# Side-chain swaps in a minibinder against a CopC domain-containing protein

The starting design is a helical minibinder of 83 residues, with no reliably predicted way of sitting on its target, a CopC domain-containing protein from Pseudomonadota.

Target sequence: MRHWKTVLSLTACAMLSAGSAVAQAEHEHHHHHDMAAAGAATAPAAVPPLEIQMPRDGDTVGQQVAVVLKTPADLDGMTMSAAKIGVHLHIEIAGMALMPTRQQLIDLGSNNYLYLFDLPAKPGRNTIRLYWSDAQHRTLESTVRSITVTVKP

Starting binder: MLEILKKAKTPKEKADAAIEILHELAFKFQNDPEFKAMFARVFSIYLKIKKGEKLSKEEKKYLYKDFFELAEKYEKKAEKKEQ

Predicted structure:
């Protein structure tokens, strides 16, 4: 449990560095429109697709959650196992963002991979998100796949 | 654990039950090569059913008979690890 603080501190540092976008005054917000709109037309085509194969949206699952994802991506290069961290896989369960390594993904064949969430999920409604992140841990929003599950007590 | 598999009648029900059992066992056996092969085989069958494709006789035998025997083996292994 306490050794997880090192992993969470990496995740928290990535999330807290987004807090440096403190200048969200409405006037300056208008000046940032050209960045997002101009870049979106070309980037999504280069990123491999993601799918959540299991669980299905609306499924009931146990507290030890297992996810099967599908992607044609070269996961040696597109996870936190890469020698140079570029676009890489994130999985988020109940708001807790994790960055699987290649060894944490069990190859099931046909581009399907099993990921076992290490900590028990809170019972009740939980959202699972699967997505690509850039090297600066910014979510590539067009890649997000999201489902909701009910976790058993 | 295996009761949901015994109650399942249709190929879809059998595959759904098999996947549930495999998810529970995966936390103890994720590094076992035979277990991983079993999971991959069941998942392949599950996907065929989801697409509406017909299962071969071999796939039906695996889903209805062979998987049950393998799952029993792993369930007994899990009990010994719990000591």
């Amino acid at each position: 449990m306490r050794h997880w603080k090192t992993v969470l501190s990496l995740t928290a540092c990535a999330m807290l560095s987004a807090g440096s976008a403190v200048a969200q005054a409405e006037h300056e917000h208008h000046h940032h429109h050209d960045m997002a709109a101009a870049g979106a037309a070309t980037a999504p085509a280069a990123v491999p697709p993601l799918e959540i194969q299991m669980p299905r949206d609306g499924d009931t699952v146990g507290q030890q959650v297992a996810v099967v994802l599908k992607t044609p991506a070269d996961l040696d290069g597109m996870t936190m196992s890469a020698a140079k961290i570029g676009v890489h896989l994130h999985i988020e369960i109940a708001g807790m963002a994790l960055m699987p390594t290649r060894q944490q993904l069990i190859d099931l064949g046909s581009n399907n991979y099993l990921y076992l969430f290490d900590l028990p999920a809170k019972p009740g409604r939980n959202t699972i998100r699967l997505y690509w992140s850039d090297a600066q841990h910014r979510t590539l929003e067009s890649t997000v796949r999201s489902i909701t599950v009910t976790v058993k007590p | 654990m295996l009761e949901i598999l015994k109650k399942a009648k249709t190929p879809k029900e059998k595959a759904d039950a098999a996947i549930e059992i495999l998810h529970e066992l995966a936390f103890k056996f994720q590094n076992d090569p035979e277990f991983k092969a079993m999971f991959a085989r069941v998942f392949s069958i599950y996907l065929k059913i989801k697409k509406g494709e017909k299962l071969s006789k071999e796939e039906k035998k695996y889903l209805y008979k062979d998987f049950f025997e393998l799952a029993e083996k792993y369930e007994k292994k899990a009990e010994k690890k719990e000591q």

All structures and binding effects here are computed, not measured, and may be mistaken. Each step makes its swaps on the best design so far. Residues belong to the binder unless identified as the target's.

## Step 1

What is the verdict on Ala26 to Val, Gln30 to Met and Phe39 to Trp?

Prediction: Neutral, so the starting design stays. Val26 rests on target Leu116, Trp39 lies against target Met54, Leu108 and Leu114, and Met30, in a loop, grazes target Ile106 and Leu116. These side chains find a hydrophobic surface, yet bring no clear gain.

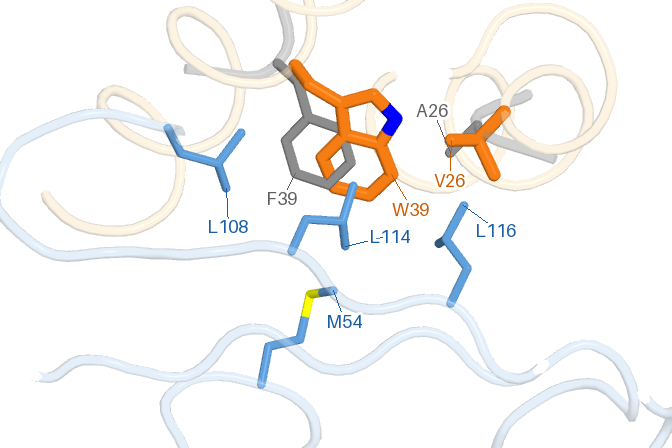
Phe39 to Trp and Ala26 to Val, with old side chains gray, new ones orange, and target Met54, Leu108, Leu114 and Leu116 blue. These views use one predicted model apiece and draw its polar contacts as dashes; only those that persist from model to model count as bonds in the text.

## Step 2

Do Phe43 to Ile, Leu47 to Glu and Lys50 to Gln undermine the design, match it or build on it?

Prediction: They build on it, and all three helix 3 swaps are carried forward. Ile43 sits against target Val68 and Asn112, while Gln50 brushes target Arg56. Glu47 forms a salt bridge with target Lys70 and hydrogen bonds to target Gln53 and Asn112. Leucine's side chain cannot make these bonds, so they may help settle the pose, though no swap is tested alone.

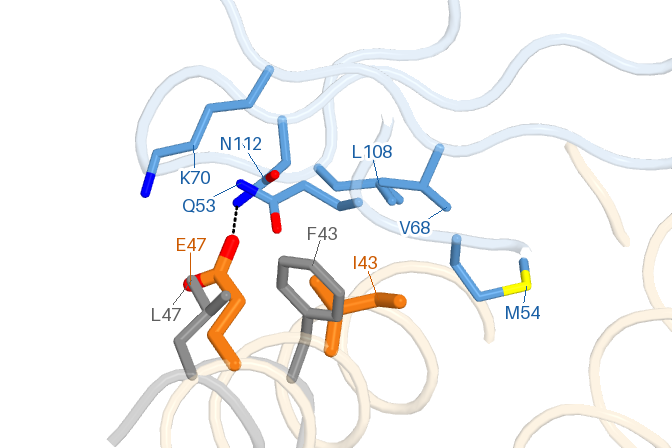
Phe43 to Ile and Leu47 to Glu, with target Gln53, Val68, Lys70 and Asn112.

## Step 3

Is it correct that Glu75 to Ile outperforms the best design so far?

Prediction: Incorrect; performance is on par, and the swap is set aside. Neither side chain at this helix 4 position keeps up any contact with the target.

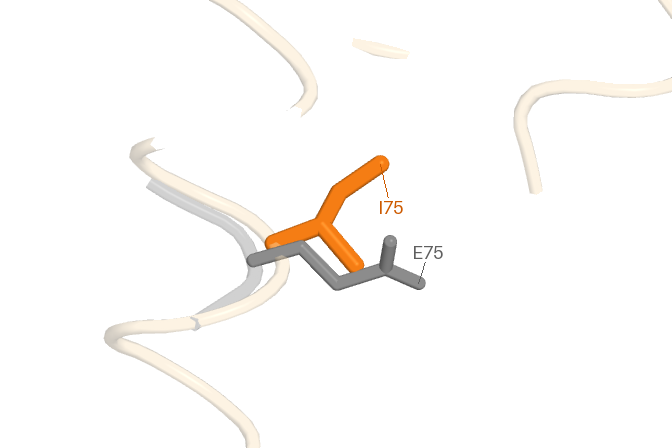
Glu75 to Ile, with no target residue near enough to draw.

## Step 4

Taken together, are Phe27 to Glu, Lys28 to Ile and Glu47 to Asp predicted to be affinity-enhancing, affinity-reducing or affinity-neutral?

Prediction: Affinity-reducing; the variant has no dependable pose and is dropped. Phe27, on helix 2, lay against target Gln64 and Leu116, where a charge may fit poorly. Aspartate may be too short to reach Glu47's partners, and Lys28 had no lasting contact. The loss cannot be assigned to one swap.

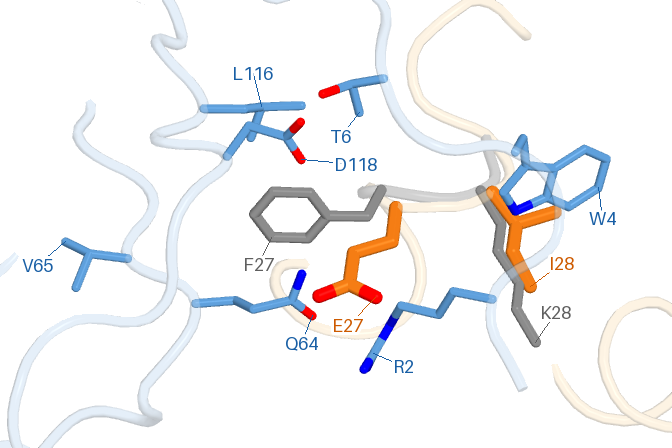
Phe27 to Glu and Lys28 to Ile, overlaid on the earlier pose, with target Gln64, Val65 and Leu116.

## Step 5

What is the verdict on Ile43 to Val?

Prediction: Neutral, so Ile43 stays. Valine, one carbon smaller, touches target Met54 instead of target Val68 and Asn112. One hydrophobic contact appears to stand in for another.

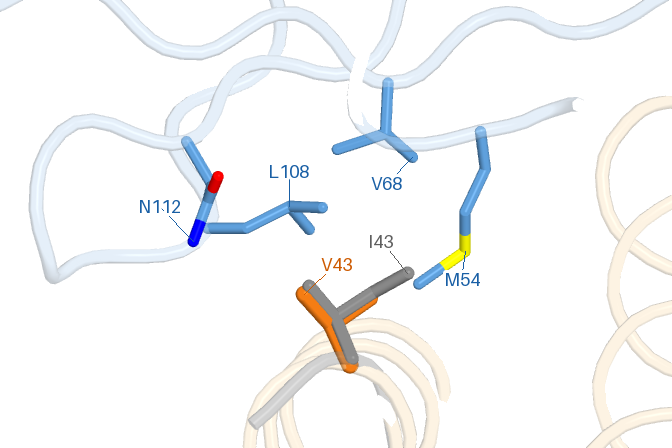
Ile43 to Val, with target Met54, Val68, Leu108 and Asn112.

## Step 6

Does Ala26 to Leu undermine the best design so far, keep pace or build on it?

Prediction: It keeps pace, and Ala26 stays. Alanine touches target Leu116; leucine also reaches target Leu114, and the pose shifts. His23 gains a hydrogen bond to the backbone of target Gln64, but Glu20 loses its salt bridge with target Lys152, Phe39 leaves target Val68, and Tyr46 leaves target Met54. The gains and losses plausibly cancel.

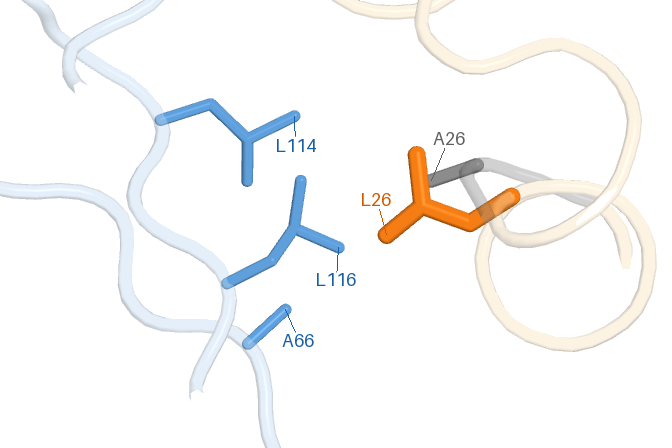
Ala26 to Leu, with target Ala66, Leu114 and Leu116.

## Step 7

Is it correct that Lys36 to Ile outperforms the best design so far?

Prediction: Correct, by a wide margin, and Ile36 is carried forward. Both side chains reach from helix 3 to target Ile106, so the contact alone does not explain the gain. A compact, branched hydrocarbon probably suits this hydrophobic strand residue better than a flexible, charged lysine does.

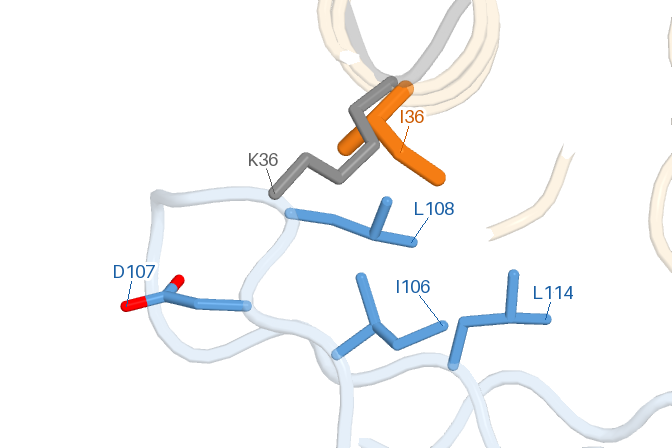
Lys36 to Ile, with target Ile106, Asp107, Leu108 and Leu114.

## Step 8

Is Ile36 to Met expected to enhance affinity, reduce it or leave it unchanged?

Prediction: It reduces affinity, so Ile36 stays. Methionine still meets target Ile106 and adds target Leu114, but the pose moves. Hydrophobicity alone seems insufficient here; isoleucine's stiffer shape may matter too.

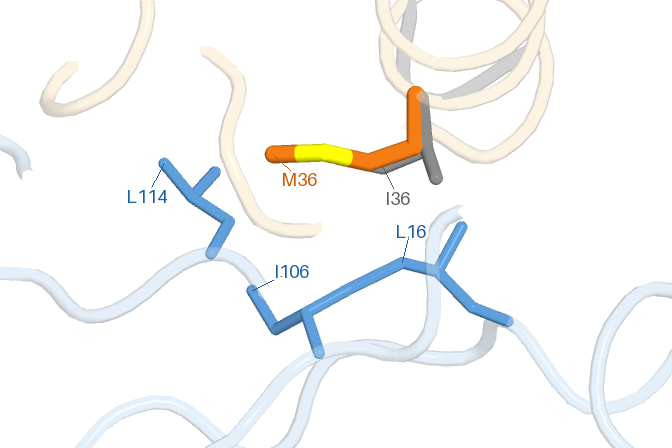
Ile36 to Met, with the old binder overlaid on the new pose, beside target Ile106 and Leu114.

## Step 9

What is the verdict on Phe27 to Met?

Prediction: Strongly detrimental, so Phe27 stays. The ring covers target Gln64, Val65, Ala66 and Leu116, and methionine retains only the last of these. This single swap suggests that a broad, flat ring fills the site as a slender chain cannot.

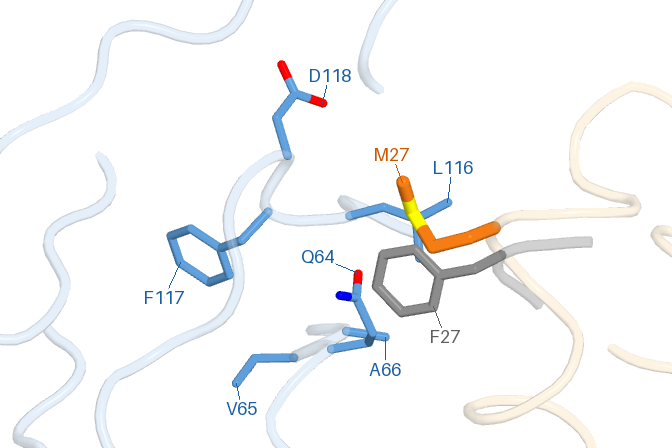
Phe27 to Met, with target Gln64, Val65, Ala66 and Leu116.

## Step 10

Do Lys12 to Glu, Ile43 to Met and Glu75 to Ile undermine the best design so far, keep pace or build on it?

Prediction: They build on it, and all are carried forward. Lys12, on helix 2, sat near the likewise positive target Arg56. Glu12 makes no lasting contact, so any benefit may come from relieving repulsion. Met43 keeps target Val68 but loses target Asn112, and Ile75, neutral alone in step 3, still has no steady partner. The credit cannot be divided among them.

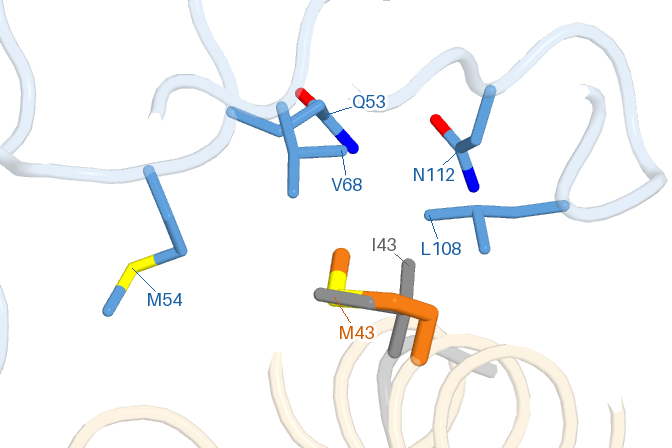
Ile43 to Met, with target Met54, Val68 and Asn112.

## Step 11

Is it correct that Glu72 to Lys outperforms the best design so far?

Prediction: Incorrect; the two are level, and Glu72 stays. Neither side chain engages the target from helix 4. Elsewhere, Glu20 gains a salt bridge with target Lys152, to no evident benefit.

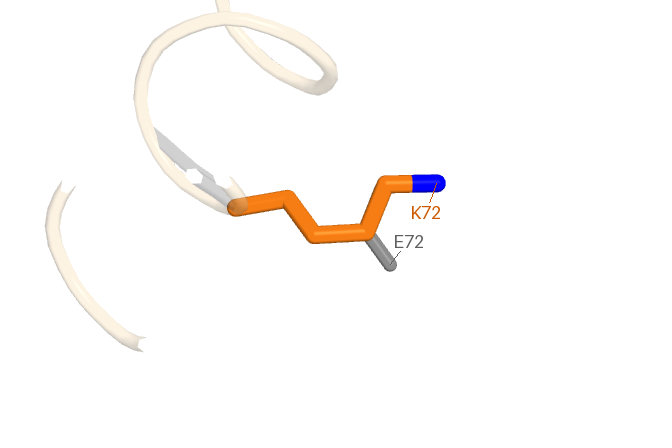
Glu72 to Lys, with no target residue near enough to draw.

## Step 12

Is Glu12 to Gln predicted to be affinity-enhancing, affinity-reducing or affinity-neutral?

Prediction: Affinity-neutral, so Glu12 stays. Glutamine just reaches target Arg56, and Tyr46 gains a hydrogen bond to the backbone of target Gln53. A negative charge at binder position 12 therefore seems unnecessary.

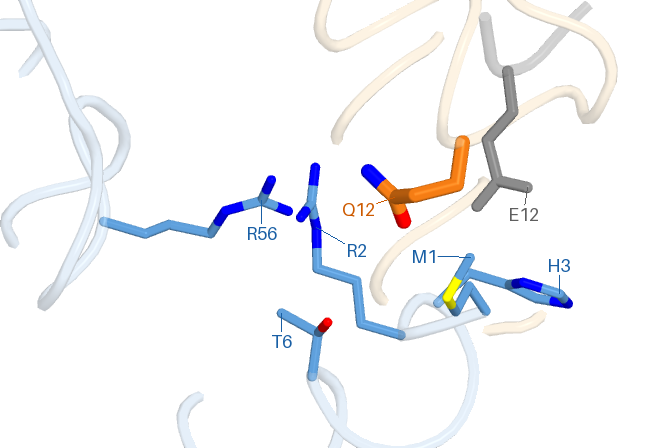
Glu12 to Gln, with target Arg2, His3 and Arg56.

## Step 13

What is the verdict on Ile19 to Leu, Phe27 to Asp and Tyr46 to Ser?

Prediction: Strongly detrimental, and none is kept. Leu19 preserves Ile19's contact with target Met54, but Ser46 loses the tyrosine's contact there. Asp27 only skims target Gln64 and Leu116. Removing both rings probably costs more than His23 recovers through a new hydrogen bond to the backbone of target Ala66.

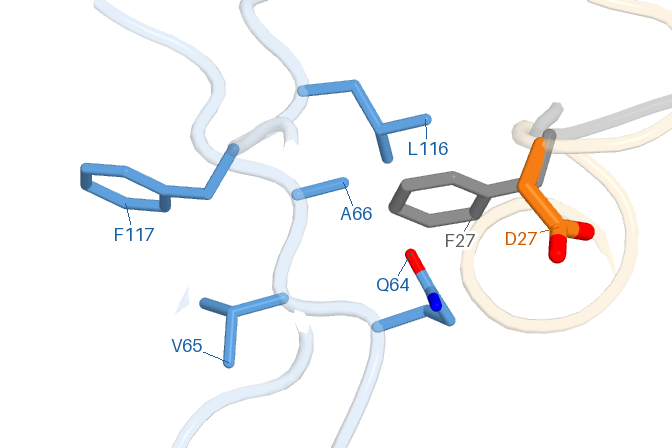
Phe27 to Asp, with target Gln64, Val65, Ala66 and Leu116.

## Step 14

Do Ile19 to Tyr, Phe27 to Trp and Glu47 to Leu undermine the best design so far, keep pace or build on it?

Prediction: They undermine it severely and are dropped. The variant cannot be placed reliably, so there are no new contacts to explain why. Larger rings may crowd the sites at target Met54 and Ala66, while leucine cannot reproduce Glu47's polar bonds.

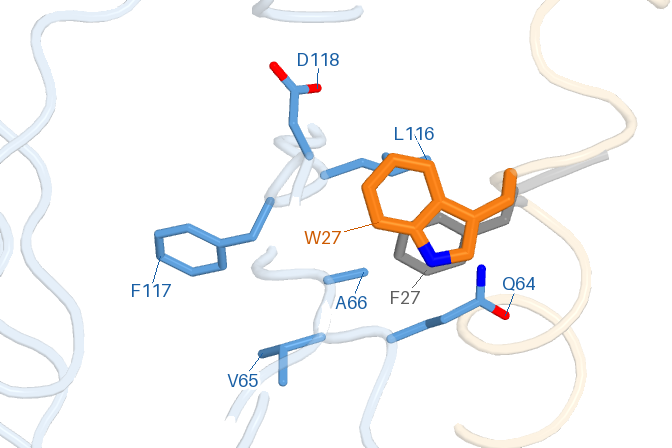
Phe27 to Trp, overlaid on the earlier pose, with target Gln64, Val65, Ala66 and Leu116.

## Step 15

Is it correct that His23 to Arg outperforms the best design so far?

Prediction: Correct, and Arg23 is carried forward. Histidine, on helix 2, rested on target Met54 and Ala66. Arginine lies against target Pro55 and Ala66 and hydrogen bonds to the latter's backbone. Its length may let it pack and bond more comfortably than histidine can.

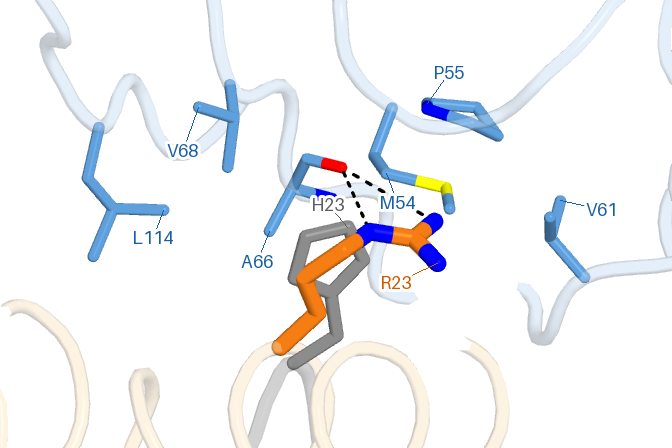
His23 to Arg, with target Met54, Pro55 and Ala66.

## Step 16

Are Asp16 to Asn, Ile19 to Met and Ile36 to Lys expected to enhance affinity, reduce it or leave it unchanged?

Prediction: They reduce it and are dropped. Asn16 gives up the salt bridge with target Arg56, while Met19 still meets target Met54. Lys36 still touches target Ile106 but reverses step 7's favorable swap. Arg23 also loses its backbone hydrogen bond, and new packing by Arg23, Gln30 and Met43 apparently cannot compensate. The swaps at 16 and 36 are both plausible causes.

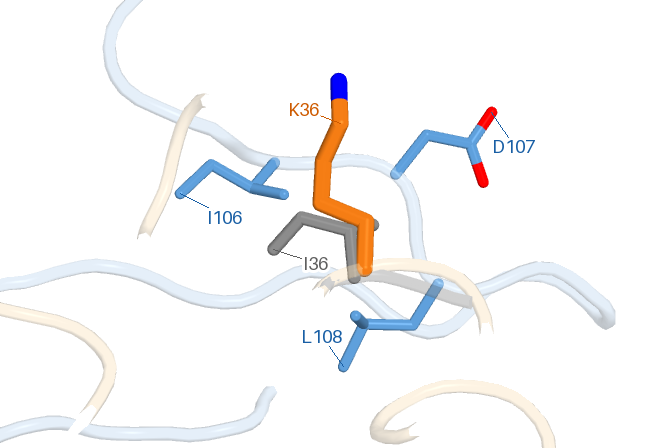
Ile36 to Lys, with target Ile106, Asp107 and Leu108.

## Step 17

What is the verdict on Arg23 to His, Phe27 to Tyr and Ile36 to Leu?

Prediction: Strongly detrimental, and none is kept. His23 trades target Pro55 for target Met54 but keeps the backbone bond, and Leu36 still meets target Ile106. Tyr27 stops packing against target Val65 and Ala66, and hydrogen bonds to the backbone of target Val65 and Phe117. Glu24 gains a salt bridge with target Lys152, and Met43 reaches target Met54. These contacts do not readily explain so large a loss; undoing step 15 and altering the fit at 27 and 36 may all contribute.

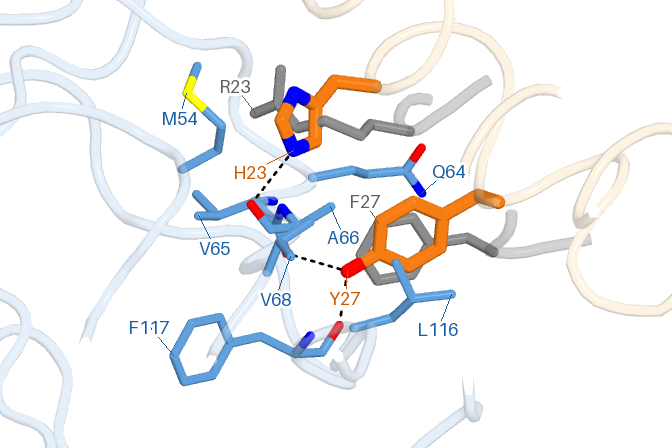
Phe27 to Tyr and Arg23 to His, with target Met54, Val65, Ala66 and Phe117.

## The resulting design

The best design overall comes from step 15. It is predicted to bind far better than the start, with a confidently modelled interface, and differs from it by Glu12, Arg23, Ile36, Met43, Glu47, Gln50 and Ile75.

Final binder: MLEILKKAKTPEEKADAAIEILRELAFKFQNDPEFIAMFARVMSIYEKIQKGEKLSKEEKKYLYKDFFELAEKYIKKAEKKEQ

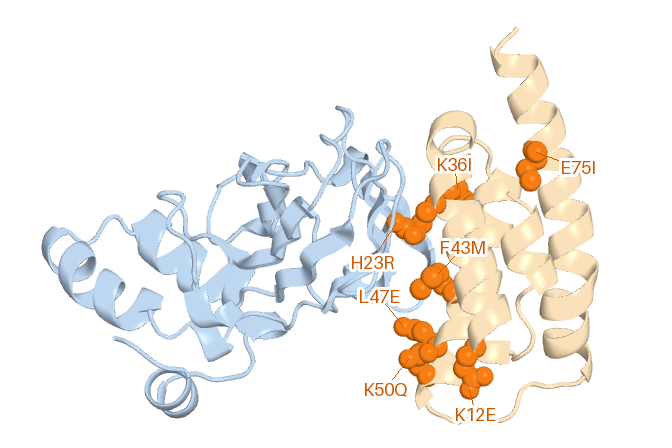
The final complex, with the target pale blue, the binder pale orange and side chains that differ from the start as orange spheres.

## What this target wants from a binder

The predictions favor helices 2 and 3 covering the target's hydrophobic strand residues with well-fitted side chains. Single swaps give the clearest support to phenylalanine at 27 over target Gln64 through Ala66 and Leu116, isoleucine at 36 on target Ile106, and arginine at 23 beside target Pro55 and Ala66. Ile19, Ala26, Gln30, Phe39, Ala40 and Tyr46 extend the packing, and position 43 appears to accept several medium-sized hydrophobic side chains.

The favored design also pairs acids with the target's positive charges: Asp16 with target Arg56, and Glu47 with target Lys70 and its polar neighbors. Both were changed only alongside other residues, so their importance is less certain.

The predictions argue against methionine at 27 or 36 and lysine at 36. More tentatively, they discourage acids or larger rings at 27 and lysine at 12, near target Arg56. Single swaps on helix 4 make little difference, and extra contacts do not by themselves improve predicted binding.